# Mutating a minibinder against D,D-heptose 1,7-bisphosphate phosphatase

The starting design was a 64-residue minibinder that lay with its helix and two of its strands against the target, D,D-heptose 1,7-bisphosphate phosphatase from a Chloroflexota bacterium. All structures and effects on binding described here came from computer prediction, and none from the laboratory.

Target sequence (possibly one domain of the protein): MEFDLLKYRLAIFDIDGTLTEIKPEVLARQRRLVTPNYLGEQQAKPGVIQKLAELQMMGMQIALATNRGGVAFGYTSLEQAQALAQEAADLCQIPQAGVYVCPYHAKARGPRAVWEFAQESDFRKPQPGMLLQAMADYQTAVPETFFVGDLETDRQAAENAGVDFFWAAEFFGSVTPRF

Starting design: MIIITIFVREDKDGNLYTRVKVDNGEERLSPFVPISKDFLEQFLEIAEELGKRYGIKIEVEYLN

Here is the predicted structure of the unmutated complex.
Amino acid sequence: MEFDLLKYRLAIFDIDGTLTEIKPEVLARQRRLVTPNYLGEQQAKPGVIQKLAELQMMGMQIALATNRGGVAFGYTSLEQAQALAQEAADLCQIPQAGVYVCPYHAKARGPRAVWEFAQESDFRKPQPGMLLQAMADYQTAVPETFFVGDLETDRQAAENAGVDFFWAAEFFGSVTPRF
Amino acid sequence: MIIITIFVREDKDGNLYTRVKVDNGEERLSPFVPISKDFLEQFLEIAEELGKRYGIKIEVEYLN
Repeated sequence: MEFDLLKYRLAIFDIDGTLTEIKPEVLARQRRLVTPNYLGEQQAKPGVIQKLAELQMMGMQIALATNRGGVAFGYTSLEQAQALAQEAADLCQIPQAGVYVCPYHAKARGPRAVWEFAQESDFRKPQPGMLLQAMADYQTAVPETFFVGDLETDRQAAENAGVDFFWAAEFFGSVTPRF
Repeated sequence: MIIITIFVREDKDGNLYTRVKVDNGEERLSPFVPISKDFLEQFLEIAEELGKRYGIKIEVEYLN
């Protein structure tokens, strides 16, 4: 993939499975874990730090957008979800990145469910709300913005926001420029 | 020709910050962001490789 990166001013990234992965020793304990429960459970995926540094060198700003419906189910707090998202930014050497965390999940049920967040929200991917908020906060137009994710809901969020979308595997993978 | 200038600033407490200026006929200037000493070395190495790969002129300016 040839990069015409200079047309973009804002790069927005999903976190889990896109920038970060669960550490192998944690997976040995919890084989299906995708989202960290505690600080120290996640690590940057190979190649992410270098690629994000290259984007910064093109003068691009970086933001993170993640669904954390565990807040609505009461499995974690909004404060903890925000801390875990900030940890991802720190691990990826982008501590200045705007972090957008969606705590809403309309299907949240159970004795721990938090009624405030147990509802539909345009903030929750595949709705575009986090992407639109990031663009507003960074004062950046649709043609100058892209989103990177690893799930269909990420692609749909980009489509609904009108921004370019790249699959994480392709963005960080074998399409790195080698000449 | 694209020119990328990386500005490095150290405050009185020893904290490091970088800012990037990209000039491709029009100038783009990023805000200053914090950077660790160890990562600054890696960041500058990445910049040099980027410059060789794409034919970009890389300049580094240390500010006081």

Binder residues Phe39, Phe43, Ile46, Ala47 and Leu50 faced a target helix bearing Ile49, Gln50, Ala53, Glu54 and Met57. Further along, the binder's Arg53 formed a salt bridge with target Glu54, and its Tyr54 rested on target Pro177. From the binder's strands, Val20 and Val22 met target Met57 and Met58, respectively, while Arg28 hydrogen-bonded to the target backbone. Each candidate was made from the best design so far and compared with it.

## Candidate 1: R28E and A47S

With R28E and A47S, the binder was predicted to bind the target far less readily, and both mutations were dropped. Binder Arg28 had donated hydrogen bonds to the backbone of target Leu6, Tyr8 and Met58, which glutamate cannot do. Binder Ala47 had touched target Met57, a greasy neighbour for a serine hydroxyl. The candidate could not be placed reliably on the target, and either mutation might have been responsible.

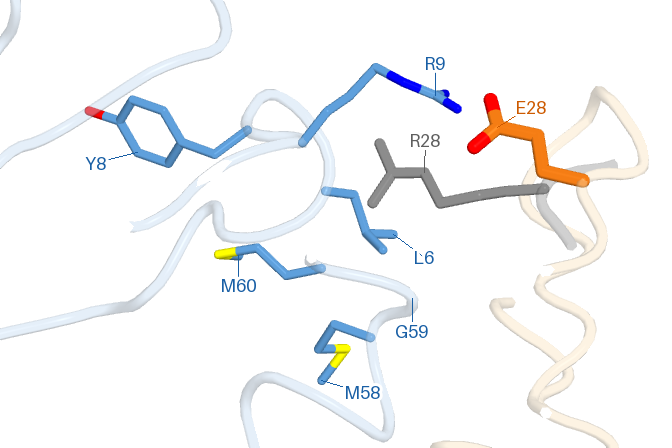
R28E, overlaid on the earlier pose near target Leu6, Tyr8, Arg9 and Met58, with the old side chain gray, the new one orange and target residues blue. In every panel, a dashed line is a polar contact in that particular model; the text goes by what most predictions agree on, which may be fewer bonds.

## Candidate 2: R28D

R28D alone sharply decreased the computed affinity and was discarded. Again, no dependable binding position emerged. Binder Arg28 lay near the like-charged Arg9 of the target, so an acid might have seemed a better partner. However, aspartate is short and offers no donors to backbone carbonyls. The arginine's hydrogen bonds and its packing against target Arg9 and Gly59 probably outweighed any repulsion.

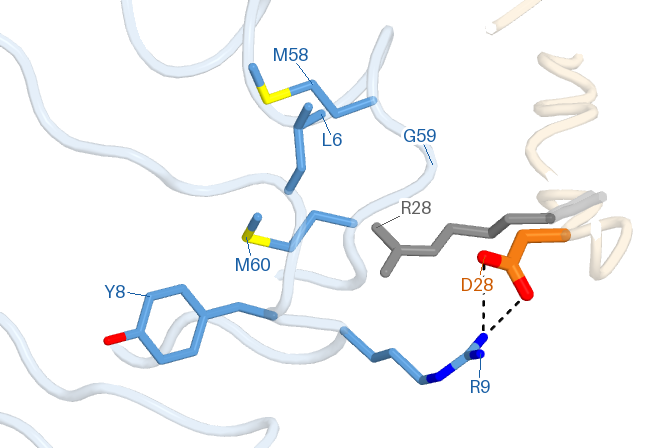
R28D near target Leu6, Tyr8, Arg9, Met58 and Gly59.

## Candidate 3: F39W

For F39W, the predicted outcome was essentially unchanged affinity, and Phe39 stayed in the binder. Tryptophan retained the contacts with target Ile49 and Gln93 and also reached Ala53. The site apparently had room for a larger ring but gained little from it.

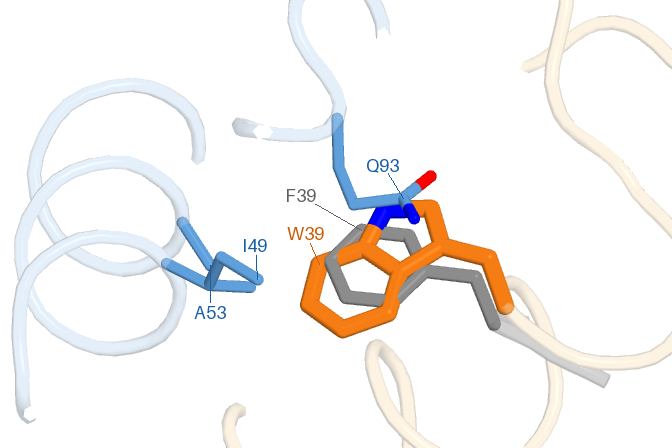
F39W with target Ile49, Ala53 and Gln93.

## Candidate 4: I58M

I58M appeared to improve binding in the model, and this candidate became the best design so far. Position 58, on the binder's fourth strand, made no consistent contact with the target as either isoleucine or methionine. The contacts therefore did not explain the gain, although an effect on the binder's own packing was possible.

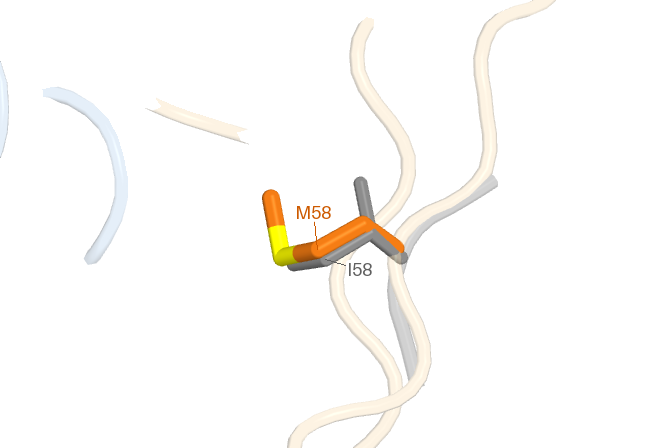
I58M, with no target residue close enough to be drawn.

## Candidate 5: S36K and L50F

Compared with the best design so far, the binder carrying S36K and L50F showed a predicted gain in affinity, and both mutations were carried forward. In a binder loop, Ser36 had only grazed target Gln93, whereas the longer lysine hydrogen-bonded to it and to the backbone of Asp90. On the binder helix, Phe50 kept leucine's contacts with target Glu54 and Met57 and extended to Met58 and Phe179. Both changes made chemical sense, but their contributions could not be separated.

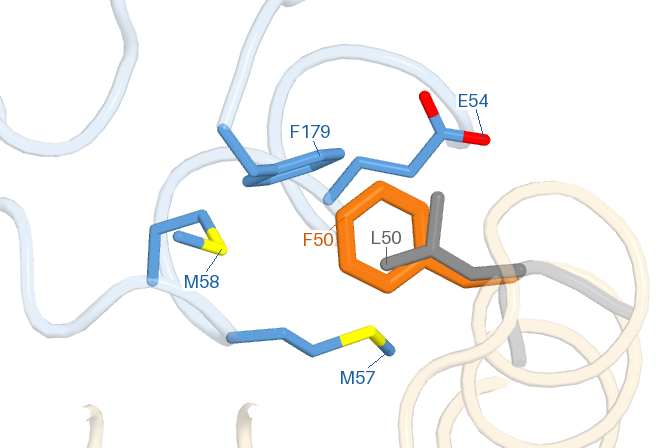
L50F with target Glu54, Met57, Met58 and Phe179.

## Candidate 6: F50R

Given F50R, the binder was expected to bind much less readily, so Phe50 was retained. The ring had lain against target Glu54, Met57, Met58 and Phe179, while the arginine variant had no credible bound arrangement. Placing a charge among these mostly nonpolar groups probably cost more than pairing with Glu54 could repay.

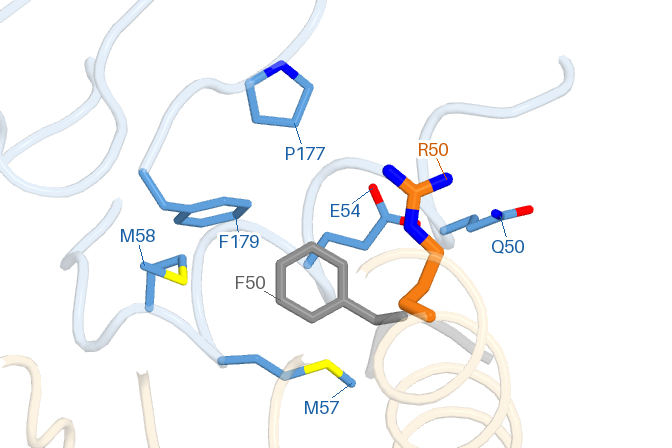
F50R, overlaid on the earlier pose near target Glu54, Met57, Met58 and Phe179.

## Candidate 7: P31H

P31H did not appreciably alter the modelled affinity and was not adopted. Pro31, in a binder loop, had rested against target Gln61, which histidine only brushed. That contact seemed to contribute little.

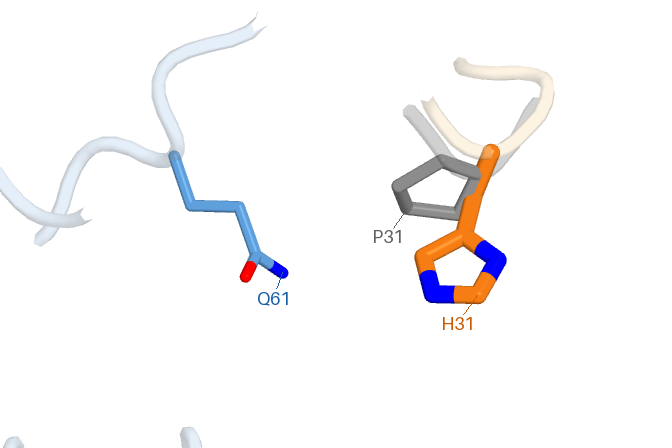
P31H beside target Gln61.

## Candidate 8: F43V

The prediction for F43V was a loss of affinity, and the mutation was rejected. Binder Phe43 had covered target Ala53 and Met57, but valine scarcely reached Met57. Elsewhere, binder Pro34 lost contact with target Gln96, binder Ile46 with target Ala53, and binder Lys36 no longer hydrogen-bonded to target Gln93. The ring may thus have helped to seat its neighbours as well.

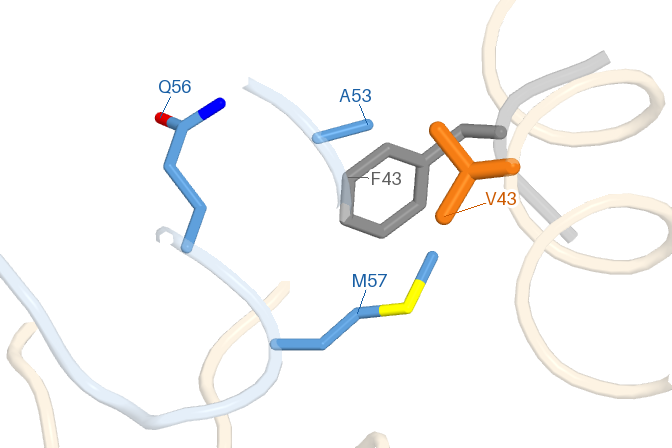
F43V with target Ala53, Gln56 and Met57.

## Candidate 9: F43Y

F43Y appeared to strengthen the predicted binding, making this the best design so far. Like phenylalanine, binder Tyr43 lay across target Ala53 and Met57. Together with the valine result, this suggested that the position needed the reach of a large ring. No new hydrogen bond was seen, so the advantage of the hydroxyl remained unexplained.

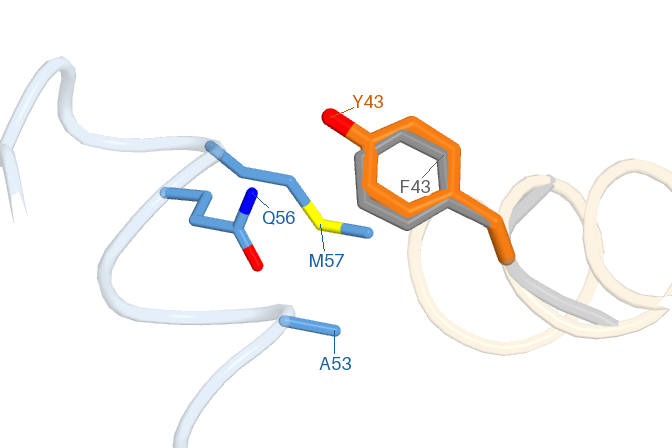
F43Y with target Ala53, Gln56 and Met57.

## Candidate 10: Y54H

Against the best design so far, the binder carrying Y54H showed no real change in computed affinity, and Tyr54 remained. This residue of the binder helix had leaned on target Pro177 and Phe179. The smaller histidine made no lasting target contact, which suggested that this packing was dispensable.

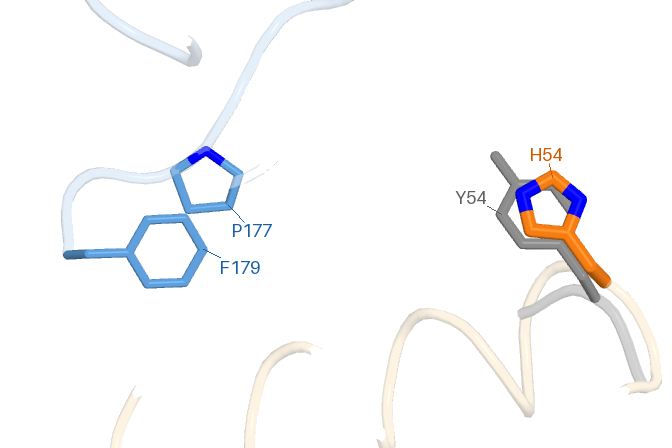
Y54H near target Pro177 and Phe179.

## Candidate 11: R53N

With R53N, the binder was predicted to bind about as before, and the mutation was set aside. Binder Arg53 had formed a salt bridge in the starting design, but by this stage it only skimmed target Gln50 and Glu54. The short, neutral asparagine kept no regular contact, and there had apparently been little to lose.

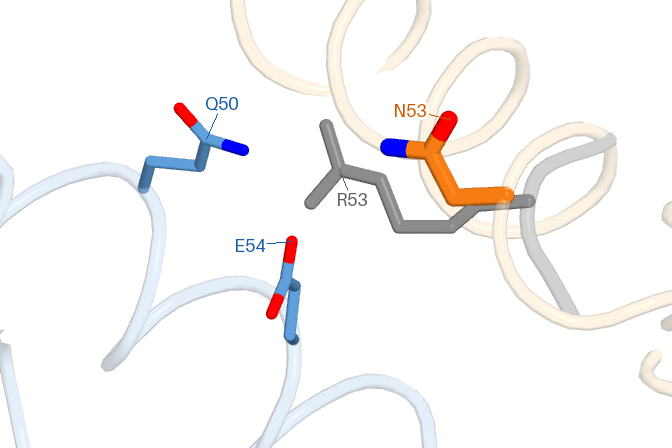
R53N near target Gln50 and Glu54.

## Candidate 12: F50Y

F50Y decreased the binder's expected affinity and was not kept. Tyrosine touched the same target residues as phenylalanine (Glu54, Met57, Met58 and Phe179), and binder Ile4 even gained a contact with target Met58. The contacts alone did not account for the loss. Possibly the hydroxyl, welcome at binder position 43, was here shielded from water without a hydrogen-bonding partner.

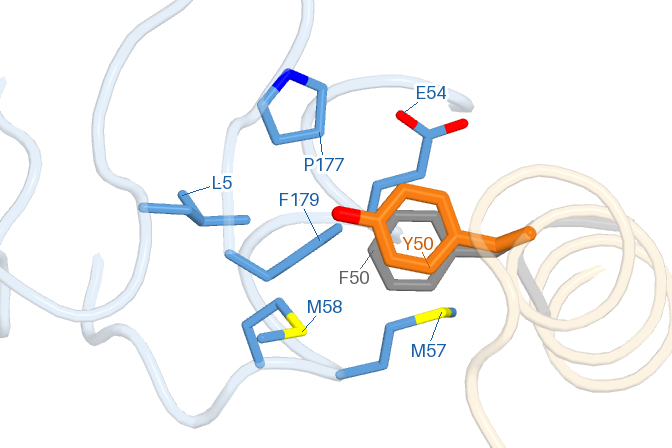
F50Y with target Leu5, Glu54, Met57, Met58 and Phe179.

## Candidate 13: Y54R

For Y54R, the computed outcome was much the same affinity, so the binder kept Tyr54. Arginine preserved the packing on target Pro177 and Phe179, added Thr176 and hydrogen-bonded to the Pro177 backbone. Meanwhile, binder Asn24 parted from target Leu6. Since neither removing nor adding contacts at position 54 had mattered much, it seemed a tolerant edge of the interface.

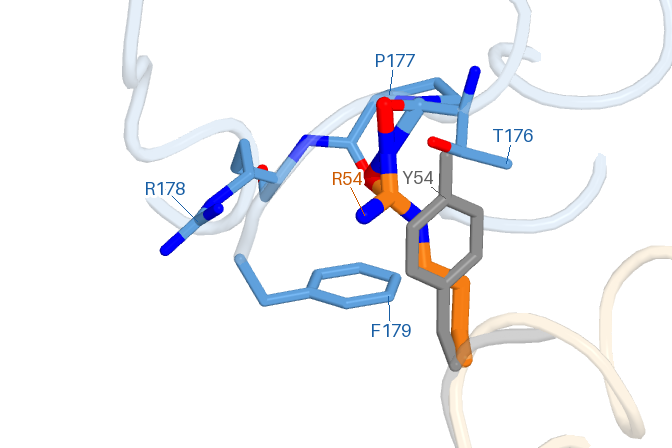
Y54R with target Thr176, Pro177, Arg178 and Phe179.

## Candidate 14: F50I

F50I appeared to impair binding severely in the model and was discarded. Isoleucine touched only target Glu54, giving up Met57, Met58 and Phe179. Binder Ile4 also lost target Met57, and binder Asn24 lost target Leu6. Hydrophobicity alone was evidently not enough. Isoleucine branches close to the backbone, and that shape probably kept it from the methionines, whereas even the original leucine had reached Met57.

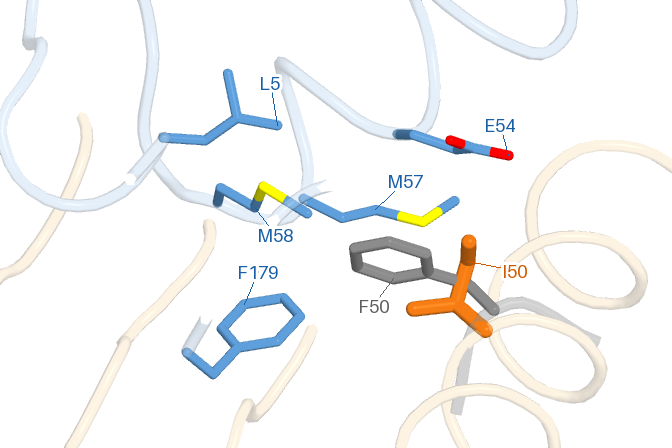
F50I with target Glu54, Met57, Met58 and Phe179.

## Candidate 15: I46R

Relative to the best design so far, the binder carrying I46R showed a large loss of predicted affinity, and Ile46 was retained. From the binder helix, isoleucine had fitted against target Gln50, Ala53 and Met57, but arginine met only Gln50. The contact of binder Ile4 with target Met57 also disappeared, as did the hydrogen bond from binder Lys36 to the target's Asp90 backbone. A long, charged side chain seemed ill suited to this close, largely nonpolar fit.

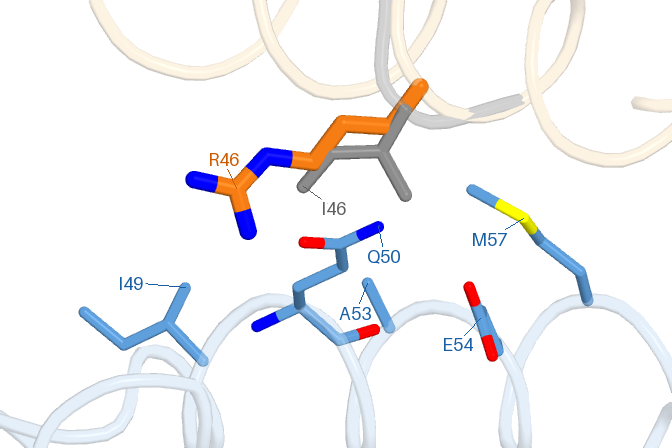
I46R with target Gln50, Ala53 and Met57.

## Candidate 16: F39L

Carrying F39L, the binder was modelled as binding far less readily, and the mutation was rejected. Leucine still touched target Gln93 but no longer Ile49, and binder Lys36 lost its hydrogen bond to the target's Asp90 backbone. Phenylalanine and tryptophan had both spanned Ile49 and Gln93, so the position probably required a side chain large enough to bridge them.

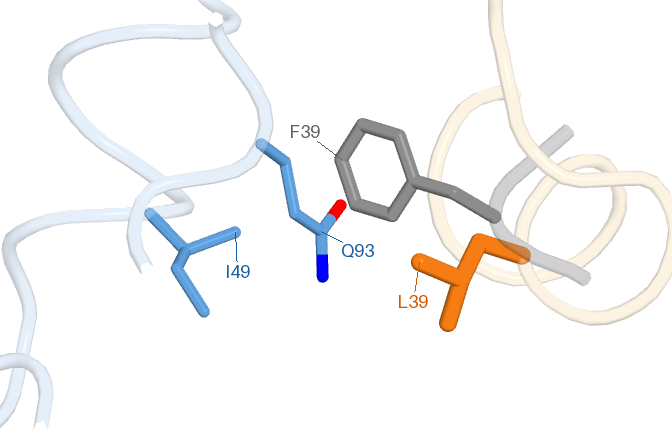
F39L with target Ile49 and Gln93.

## Candidate 17: F50M

F50M left the predicted affinity about where it was, and Phe50 stayed in the binder. Methionine gave up target Phe179 but maintained contact with Glu54, Met57 and Met58. Being long, flexible and nonpolar, it could apparently reach where isoleucine could not. This implied that covering the target's methionines mattered more than having a ring or touching Phe179.

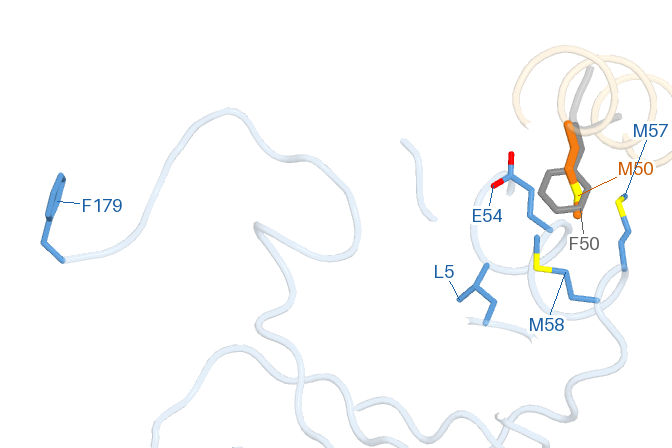
F50M with target Glu54, Met57, Met58 and Phe179.

## Candidate 18: V22I

The prediction for V22I was little or no change in affinity, and it was not taken up. On the binder's second strand, either side chain rested on target Met58, so the extra carbon found no new partner. The contacts of binder Ile4 with target Met57 and binder Asn24 with target Leu6 lapsed without evident cost. Their loss was therefore unlikely to have been the main problem with F50I.

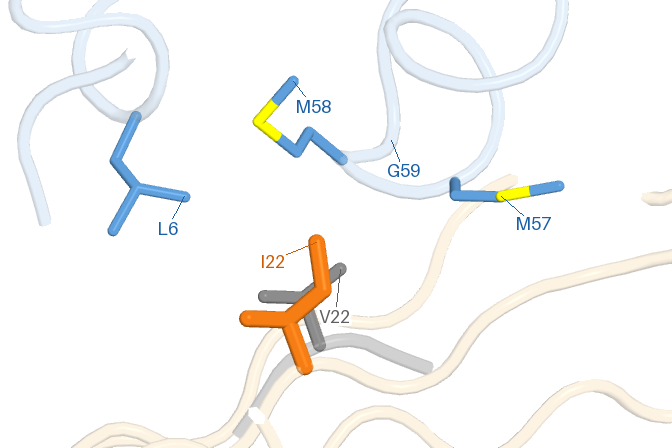
V22I with target Leu6, Met57, Met58 and Gly59.

## The resulting design

The best design overall was candidate 9, which combined I58M, S36K, L50F and F43Y. It was predicted to bind far better than the starting design, and its interface was modelled with confidence.

Final design: MIIITIFVREDKDGNLYTRVKVDNGEERLSPFVPIKKDFLEQYLEIAEEFGKRYGIKMEVEYLN

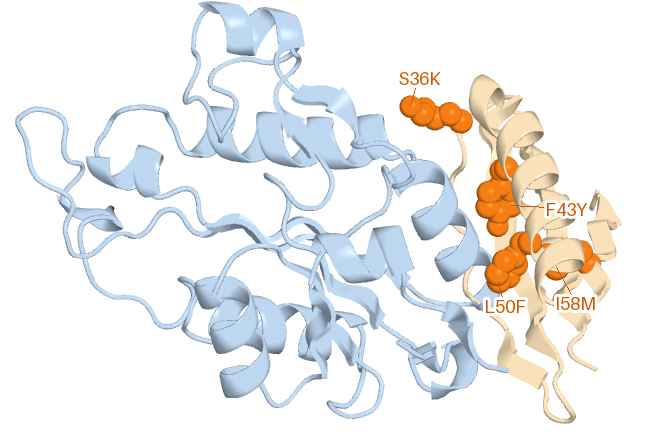
The final complex, with the target pale blue, the binder pale orange and the side chains that differ from the start shown as orange spheres.

## What this target wants from a binder

The predictions favored close, mostly nonpolar coverage of the target helix from Ile49 to Met58, with Met57 at the centre. Binder positions 39, 43, 46 and 50 carried this surface. Position 39 suited a large aromatic residue, phenylalanine or tryptophan, bridging target Ile49 and Gln93. Position 43 did best with tyrosine over target Ala53 and Met57, and position 46 preferred isoleucine to arginine. Position 50 called for a nonpolar side chain that reached both target methionines, either phenylalanine or methionine.

Beside this patch, the predictions favored binder Arg28, which hydrogen-bonded to the target backbone despite a nearby positive charge. Binder Lys36 added a backbone hydrogen bond at target Asp90, though it was never tested alone, and binder Met58 helped for reasons the contacts did not reveal. Binder positions 22, 31, 53 and 54 tolerated the mutations tried without gaining from them.

The models argued against an acid in place of binder Arg28, arginine at positions 46 or 50, smaller side chains at 39 or 43, and isoleucine or tyrosine at 50. Overall, they favored side chains with the reach and shape to cover the target's nonpolar patch, while extra contacts at its rim brought little.